# Nanobody substitutions against a bacteriophage protein

The target is a bacteriophage protein: MLNLKAVTAGLATVAALISAPSAHADRVDDYVAAYGQDAICPVLDEYPTNAGILGIVNHLVDSEGFTSYSAGLVIAHSVILFCPKHVSVLRKFADTYNGTRSV

The starting nanobody, numbered sequentially along its chain: QVQLQESGGGLVQAGGSLRLSCAASAAISSFNLVGWYRQAPGKERAAAAAASRGGRVYAADSVKGRFTISRDNAKNTVYLQMNSLKPEDTAVYYCAAFQFGPGMTLYWGQGTQVTVSS

This is the structural model for those sequences.
């Protein structure tokens, strides 16, 4: 079973929360509080790579309706708060992401 | 670069209180997340308490109800009020500030020692 399916399956429980969240800033904080420790961090524990981060970004953008910027905030806050051992992977992804974002 | 300077650490008896301060060289409101991390000997550095720009507060389960984070934006200062201190709270406490923009930037203070004796 490929890493991307595990990432998607790990975040599939977010789909059950399809009620529209409120304002932009509140939605990031609410998502981090609900899923940062129990979904986002476990995915990164298993896939501590750019591909793991990209899988979470794609889920947040494509399935949860975050912008690329707010998806980045969700991941960054989750890592900084709940799994800071992944800060170095996240920093490297952010450097690569900024370099490829304009494509 | 942003500088963070902690103060208020020291030796305190179990059950006592301390207030940590973190002075920032930039506006506290410019950070997406500000917080306090701690590292005990032989342990990984972990978040104790943090606050987002939107006002949401996060606290580790081991400190909930005992530690309170607050901000004074006019003084560019973040505080950690630590009550009902236990020997297991003994650690170096680090102020941290996170700014998300082109890339990401995480600023750390130098750390302040908190020692809780029984």
């Amino acid at each position: 079973m490929l890493n991307l399916k595990a990432v998607t399956a790990g975040l599939a429980t977010v789909a059950a929360l399809i009620s529209a969240p409120s304002a932009h800033a509140d939605r990031v904080d609410d998502y981090v509080a609900a899923y940062g420790q129990d979904a986002i961090c476990p995915v990164l524990d298993e896939y501590p790579t750019n591909a793991g981060i990209l899988g979470i970004v794609n889920h947040l953008v494509d399935s949860e309706g975050f912008t690329s910027y707010s998806a980045g905030l969700v991941i960054a806050h989750s890592v900084i708060l709940f799994c800071p051992k992944h800060v170095s992977v996240l920093r490297k992804f952010a450097d690569t992401y900024n370099g490829t974002r304009s494509v | 670069q942003v500088q963070l300077q902690e103060s208020g650490g020291g030796l305190v008896q179990a059950g006592g209180s301390l207030r940590l301060s973190c002075a920032a060289s930039a506006a506290i409101s410019s950070f997406n997340l500000v917080g306090w991390y701690r590292q005990a000997p032989g342990k990984e550095r972990a978040a104790a308490a943090a606050a987002s720009r939107g006002g949401r507060v996060y606290a580790a389960d081991s400190v909930k109800g005992r530690f309170t984070i607050s901000r004074d934006n006019a003084k560019n200062t973040v505080y950690l009020q630590m009550n009902s201190l236990k020997p297991e709270d003994t650690a170096v406490y680090y102020c941290a500030a996170f700014q998300f923009g082109p890339g990401m930037t995480l600023y750390w203070g130098q750390g302040t020692q908190v020692t809780v004796s029984s």

All structures and binding changes here are computed predictions, not experimental observations.

## CDR2 and CDR3

The nanobody's Tyr58 hydrogen-bonds to the backbone of target Asp29 and contacts Val32, Ala33, Leu81 and Phe82, while its Met104 touches target Leu90 and Arg91. What does Y58K+M104L do? Predicted affinity falls sharply, and no reliable complex emerges. Lysine may suit the largely nonpolar patch poorly, though either substitution could be responsible.

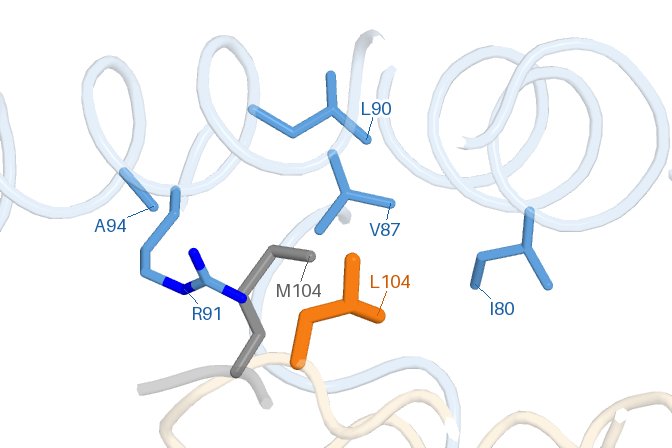
M104L near target Leu90 and Arg91, with the old side chain gray, the new one orange and target residues blue. In every panel, a dashed line is a polar contact in that particular model; the text counts only contacts that most of the models share.

The nanobody's Arg56 forms a salt bridge with target Asp30, and its Phe98 lies against target Ala76, His77 and Ile80. How does R56K+Y58H+F98Y fare? It ranks far lower, with its placement uncertain. Even conservative substitutions alter reach and polarity, which may matter here.

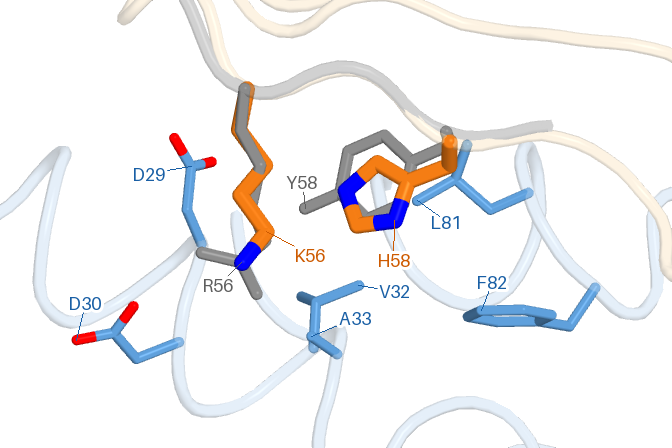
Y58H and R56K near target Asp29, Asp30 and Leu81.

## The surface around target Ile80

The nanobody's Leu33, in CDR1, touches target Ile80 and Leu81, and Met104 meets Leu90 and Arg91. What follows from L33M+M104F? Predicted affinity rises, making this the parent, the design on which further trials build. Met33 adds target His77, Phe104 adds Ala76, Ile80 and Val87, and framework Ala47 now meets Leu81. The ring plausibly fills nonpolar space better, although neither substitution is tested alone.

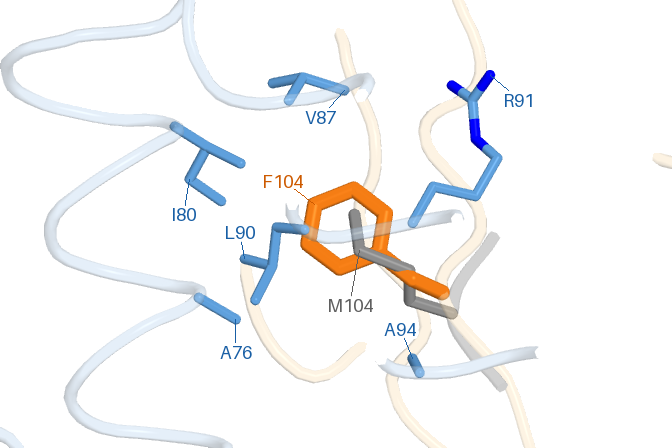
M104F among target Ala76, Ile80, Val87 and Leu90.

The parent's Phe100 rests on target Tyr69, Gly72 and Leu73, with a backbone hydrogen bond to Tyr69. Does M33L+Y58W+F100L, which also alters the residues beside target Leu81, change much? The ranking is essentially unchanged, so the parent stays. Both leucines preserve their predecessors' contacts. Trp58 touches target Leu81 and Phe82 but loses the hydrogen bonds to Asp29, suggesting these are dispensable.

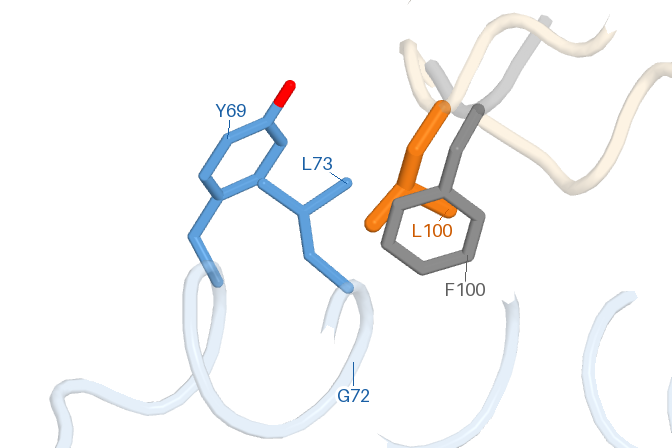
F100L beside target Tyr69, Gly72 and Leu73.

## The patch around target Asp29

The nanobody's Ser52 and Tyr58 both hydrogen-bond to target Asp29. What happens with S52F+Y58W? The pair is predicted to be severely damaging and yields no dependable binding geometry. Since Trp58 was just tolerated, suspicion falls on Phe52, which is bulky and lacks serine's hydroxyl.

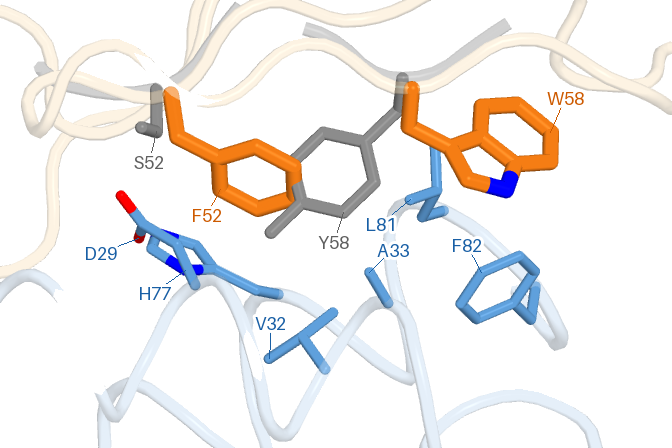
Y58W and S52F near target Asp29, Val32 and Leu81.

The nanobody's Asn32 touches target Leu73, while Arg56 and Tyr58 engage Asp30 and Asp29. Where does N32K+R56K+Y58F land? It comes out far behind in the prediction, without a settled placement. Lys32 may fit poorly beside leucine, or Lys56 may imitate arginine poorly; the effects cannot be separated.

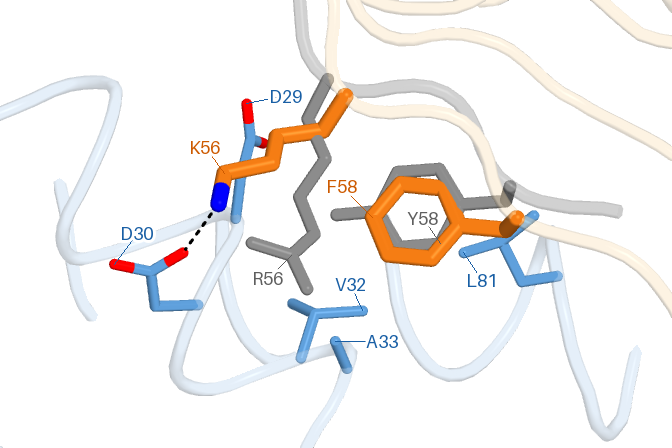
Y58F and R56K near target Asp29, Asp30 and Ala33.

## The helix from target Tyr69 to Leu81

The parent's Phe100 covers target Tyr69, Gly72 and Leu73, whereas its Thr105 has no lasting contact. What about F100L+T105D? It ranks higher and becomes the parent. Leu100 keeps the same contacts, and Asp105 makes no steady ones. The nanobody's Tyr58 trades target Val32, Ala33 and its bond to the Asp29 backbone for Phe82. These contacts do not explain the gain.

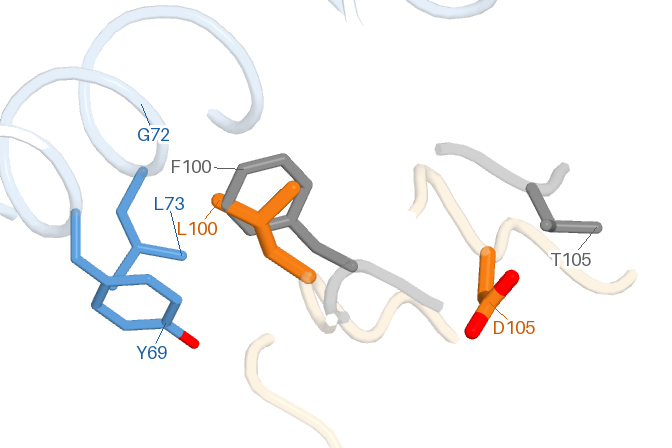
F100L and T105D, shown with target Tyr69, Gly72 and Leu73.

The parent's Met33 touches target His77, Ile80 and Leu81, and its Tyr58 now touches Leu81 and Phe82. Does M33L+Y58W shift the balance? Predicted affinity holds about level, and the parent is retained. Leu33 matches methionine's contacts, while Trp58 adds target Asp29 and Val32. Both positions appear to accept these similar side chains.

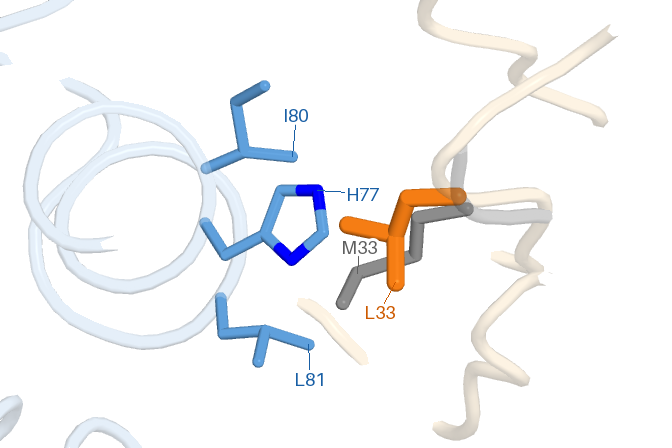
M33L beside target His77, Ile80 and Leu81.

The nanobody's Ser52 bonds to target Asp29, Phe98 sits against His77 and its neighbors, and Gln99 grazes Tyr69. How does S52L+F98Y+Q99H compare? It ranks much lower, with no trustworthy complex. Losing serine's hydrogen bond or crowding a hydroxyl in at position 98 could each be costly.

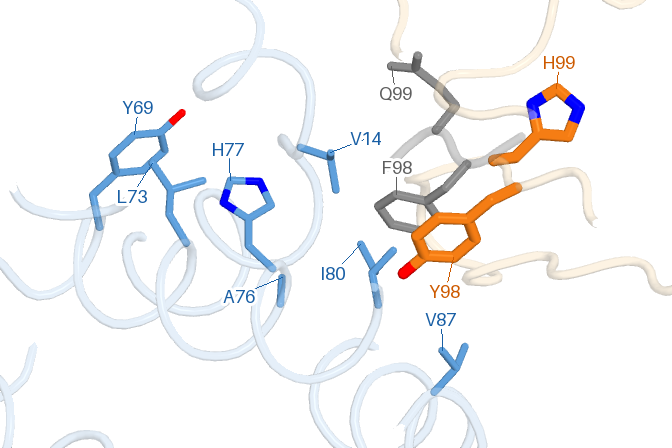
F98Y and Q99H near target Tyr69, Ala76, His77 and Ile80.

The parent's Ile28 has no steady contact, Met33 adjoins target His77, Ile80 and Leu81, and Gly103 brushes Asn98. What comes of I28V+M33L+G103T? The combination is expected to help and becomes the parent. Val28 has no lasting contact, Leu33 keeps the same partners, and Thr103 skims target Asp95. Tyr58 hydrogen-bonds to Asp29 through both its backbone and side chain and regains Val32, but leaves Phe82; Phe104 leaves Val87. Threonine might steady CDR3, but no substitution is isolated.

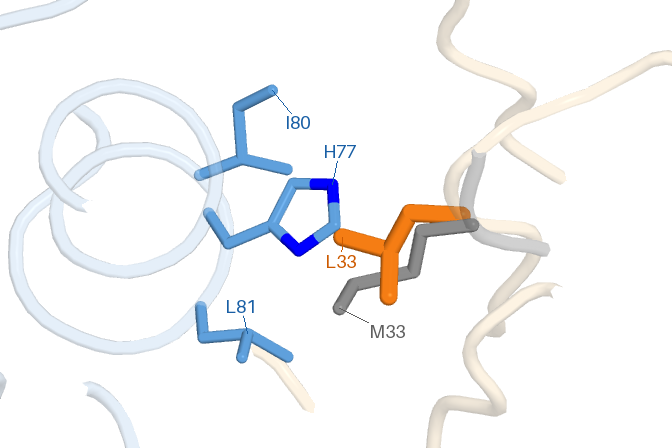
M33L with target His77, Ile80 and Leu81.

## CDR3 and the target's helical face

The parent's Phe104 spans target Ala76, Ile80, Leu90, Arg91 and Ala94, and Thr103 lightly meets Asp95. What is the effect of T103G+F104I? Predicted affinity falls, and the parent stands. Ile104 retains only target Leu90 and Arg91, while Gly103 grazes Ala94 and Asn98. Reduced packing is a likely cause, perhaps alongside a looser loop.

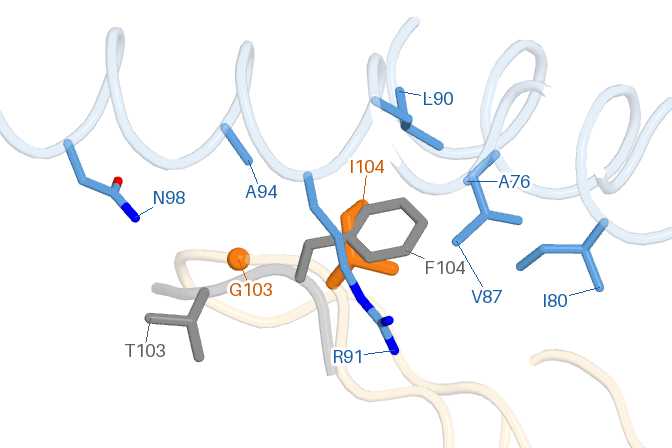
F104I and T103G near target Ile80, Leu90, Arg91 and Asn98.

How does R56I+F104L fare, replacing both that ring and the arginine paired with target Asp30? It is expected to hurt. Ile56 makes no lasting contact, and Leu104 keeps just target Leu90 and a backbone hydrogen bond to Arg91. Tyr58 also loses its bonds to Asp29. Lost charge pairing and thinner packing may both contribute.

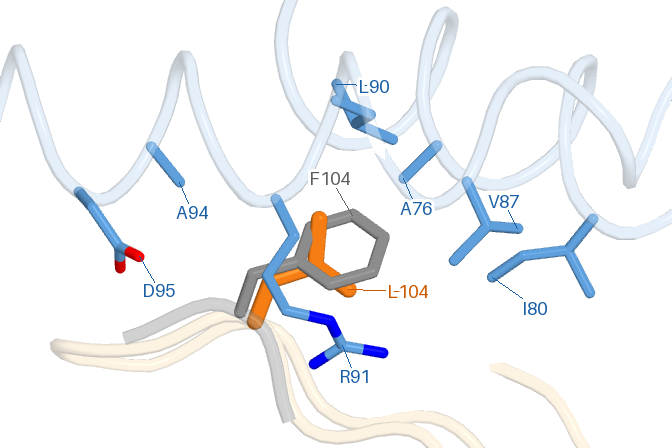
F104L near target Ile80, Leu90 and Arg91.

The parent's Leu100 lies on target Tyr69, Gly72 and Leu73, and Phe104 reaches from Ala76 to Ala94. What does L100F+F104I bring? It comes out far behind in the prediction. Phe100 preserves leucine's contacts, but Ile104 touches only target Leu90 and Ala94. In CDR1, Asn32 loses target Leu73 and Leu33 loses His77. Both Ile104 designs rank lower, implicating loss of the ring.

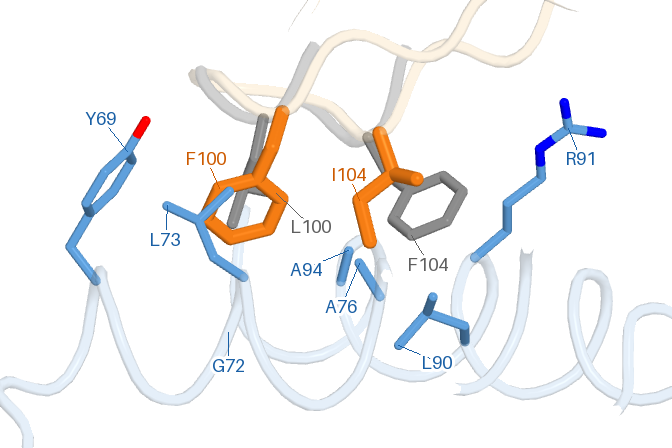
F104I and L100F near target Tyr69, Leu73, Leu90 and Ala94.

The nanobody's Val57 lacks steady contacts, Phe98 touches target Ala76, His77 and Ile80, and Thr103 skims Asp95. Where does V57L+F98H+T103G rank? Far below the parent. His98 hydrogen-bonds to target His77 but loses Ala76, Leu57 stays uninvolved, and Gly103 brushes Asn98. Tyr58 also loses a bond to Asp29. A polar ring may be a poor substitute for nonpolar packing at position 98.

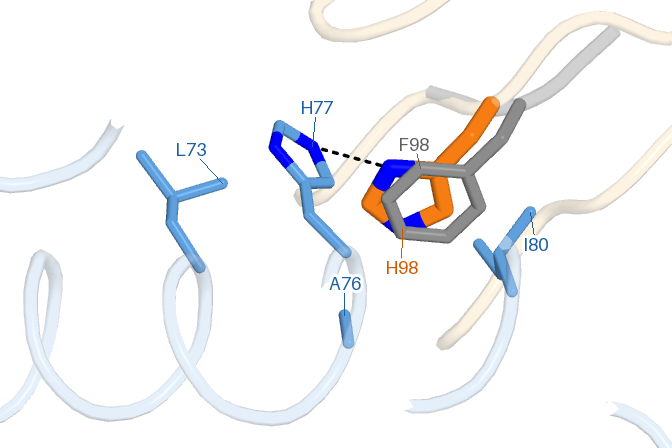
F98H beside target Ala76, His77 and Ile80.

The nanobody's Tyr58, Leu100 and Phe104 cover the patches around target Leu81, Leu73 and Leu90, respectively. What happens with Y58P+L100E+F104R? Predicted affinity drops steeply, leaving no credible placement. Burying charges against nonpolar surfaces is probably costly, and proline may distort CDR2.

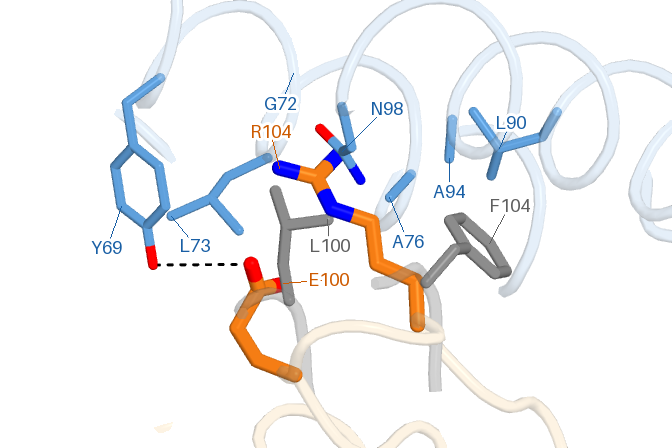
F104R and L100E near target Tyr69, Leu73 and Leu90.

The nanobody's Leu106 touches target Ile80 and Val87, while Phe98 and Leu100 line the helix from Tyr69 to Ile80. How does F98Y+L100I+L106Q do? It ranks far lower, and the binding geometry is unresolved. Every Tyr98 design fares badly in the prediction, though polar Gln106 or the earlier branching of Ile100 could also matter.

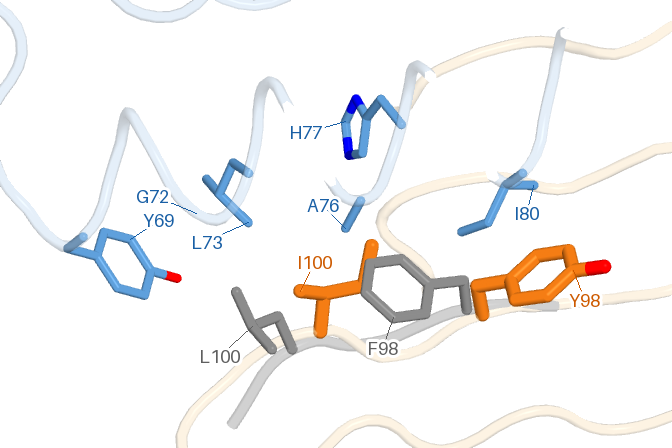
L100I and F98Y near target Leu73, Ala76, His77 and Ile80.

The nanobody's Gly54 barely reaches target Asp26 and Asp29, while Phe104 fills the space between Ile80 and Leu90. What results from G54Y+F104A? The pair is predicted to be highly damaging. Tyr54 rests against target Asp26, but Ala104 only grazes Ala94 and Asn98. The added contact apparently cannot compensate for the emptied space.

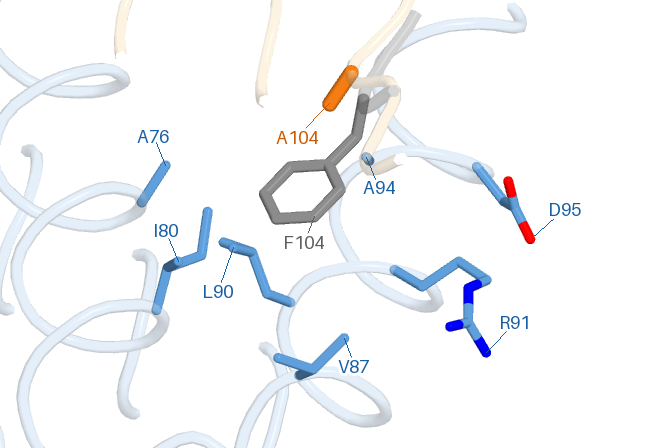
F104A near target Ile80, Leu90 and Ala94.

## What this target favors

The best design is the parent produced by I28V+M33L+G103T: QVQLQESGGGLVQAGGSLRLSCAASAAVSSFNLVGWYRQAPGKERAAAAAASRGGRVYAADSVKGRFTISRDNAKNTVYLQMNSLKPEDTAVYYCAAFQLGPTFDLYWGQGTQVTVSS

It differs from the start by I28V+F100L+G103T+M104F+T105D and ranks far higher, with a confidently modelled interface.

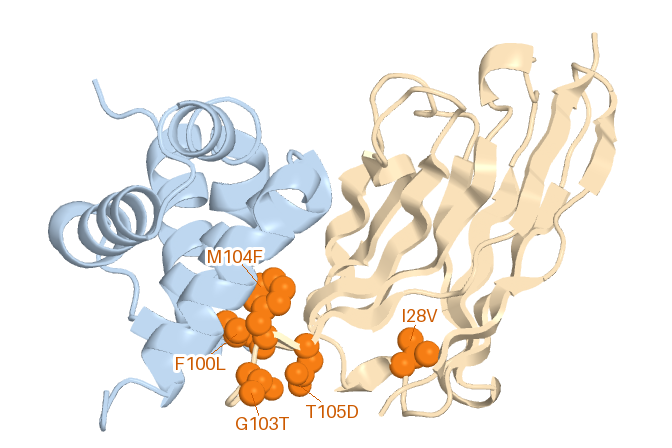
The whole final complex, with the target pale blue, the nanobody pale orange and side chains that differ from the start as orange spheres.

The predictions favor nonpolar coverage of the target's helices. On the nanobody, that means phenylalanine at 104 between target Ile80 and Leu90, phenylalanine at 98 against Ala76 and His77, and leucine at 100 on Leu73, although phenylalanine makes the same contacts there. Position 33 accepts leucine or methionine, and 58 accepts tyrosine or tryptophan beside target Leu81. The nanobody's Leu106 and framework Tyr37, the latter never varied, also meet target Ile80.

At the acidic edge, the predictions favor keeping the nanobody's small, polar Ser52 for target Asp29 and Arg56 for Asp30. They disfavor smaller side chains at 104, polar rings at 98, bulk at 52 and charges on the nonpolar patches, though each of these lessons rests on substitutions made in combination.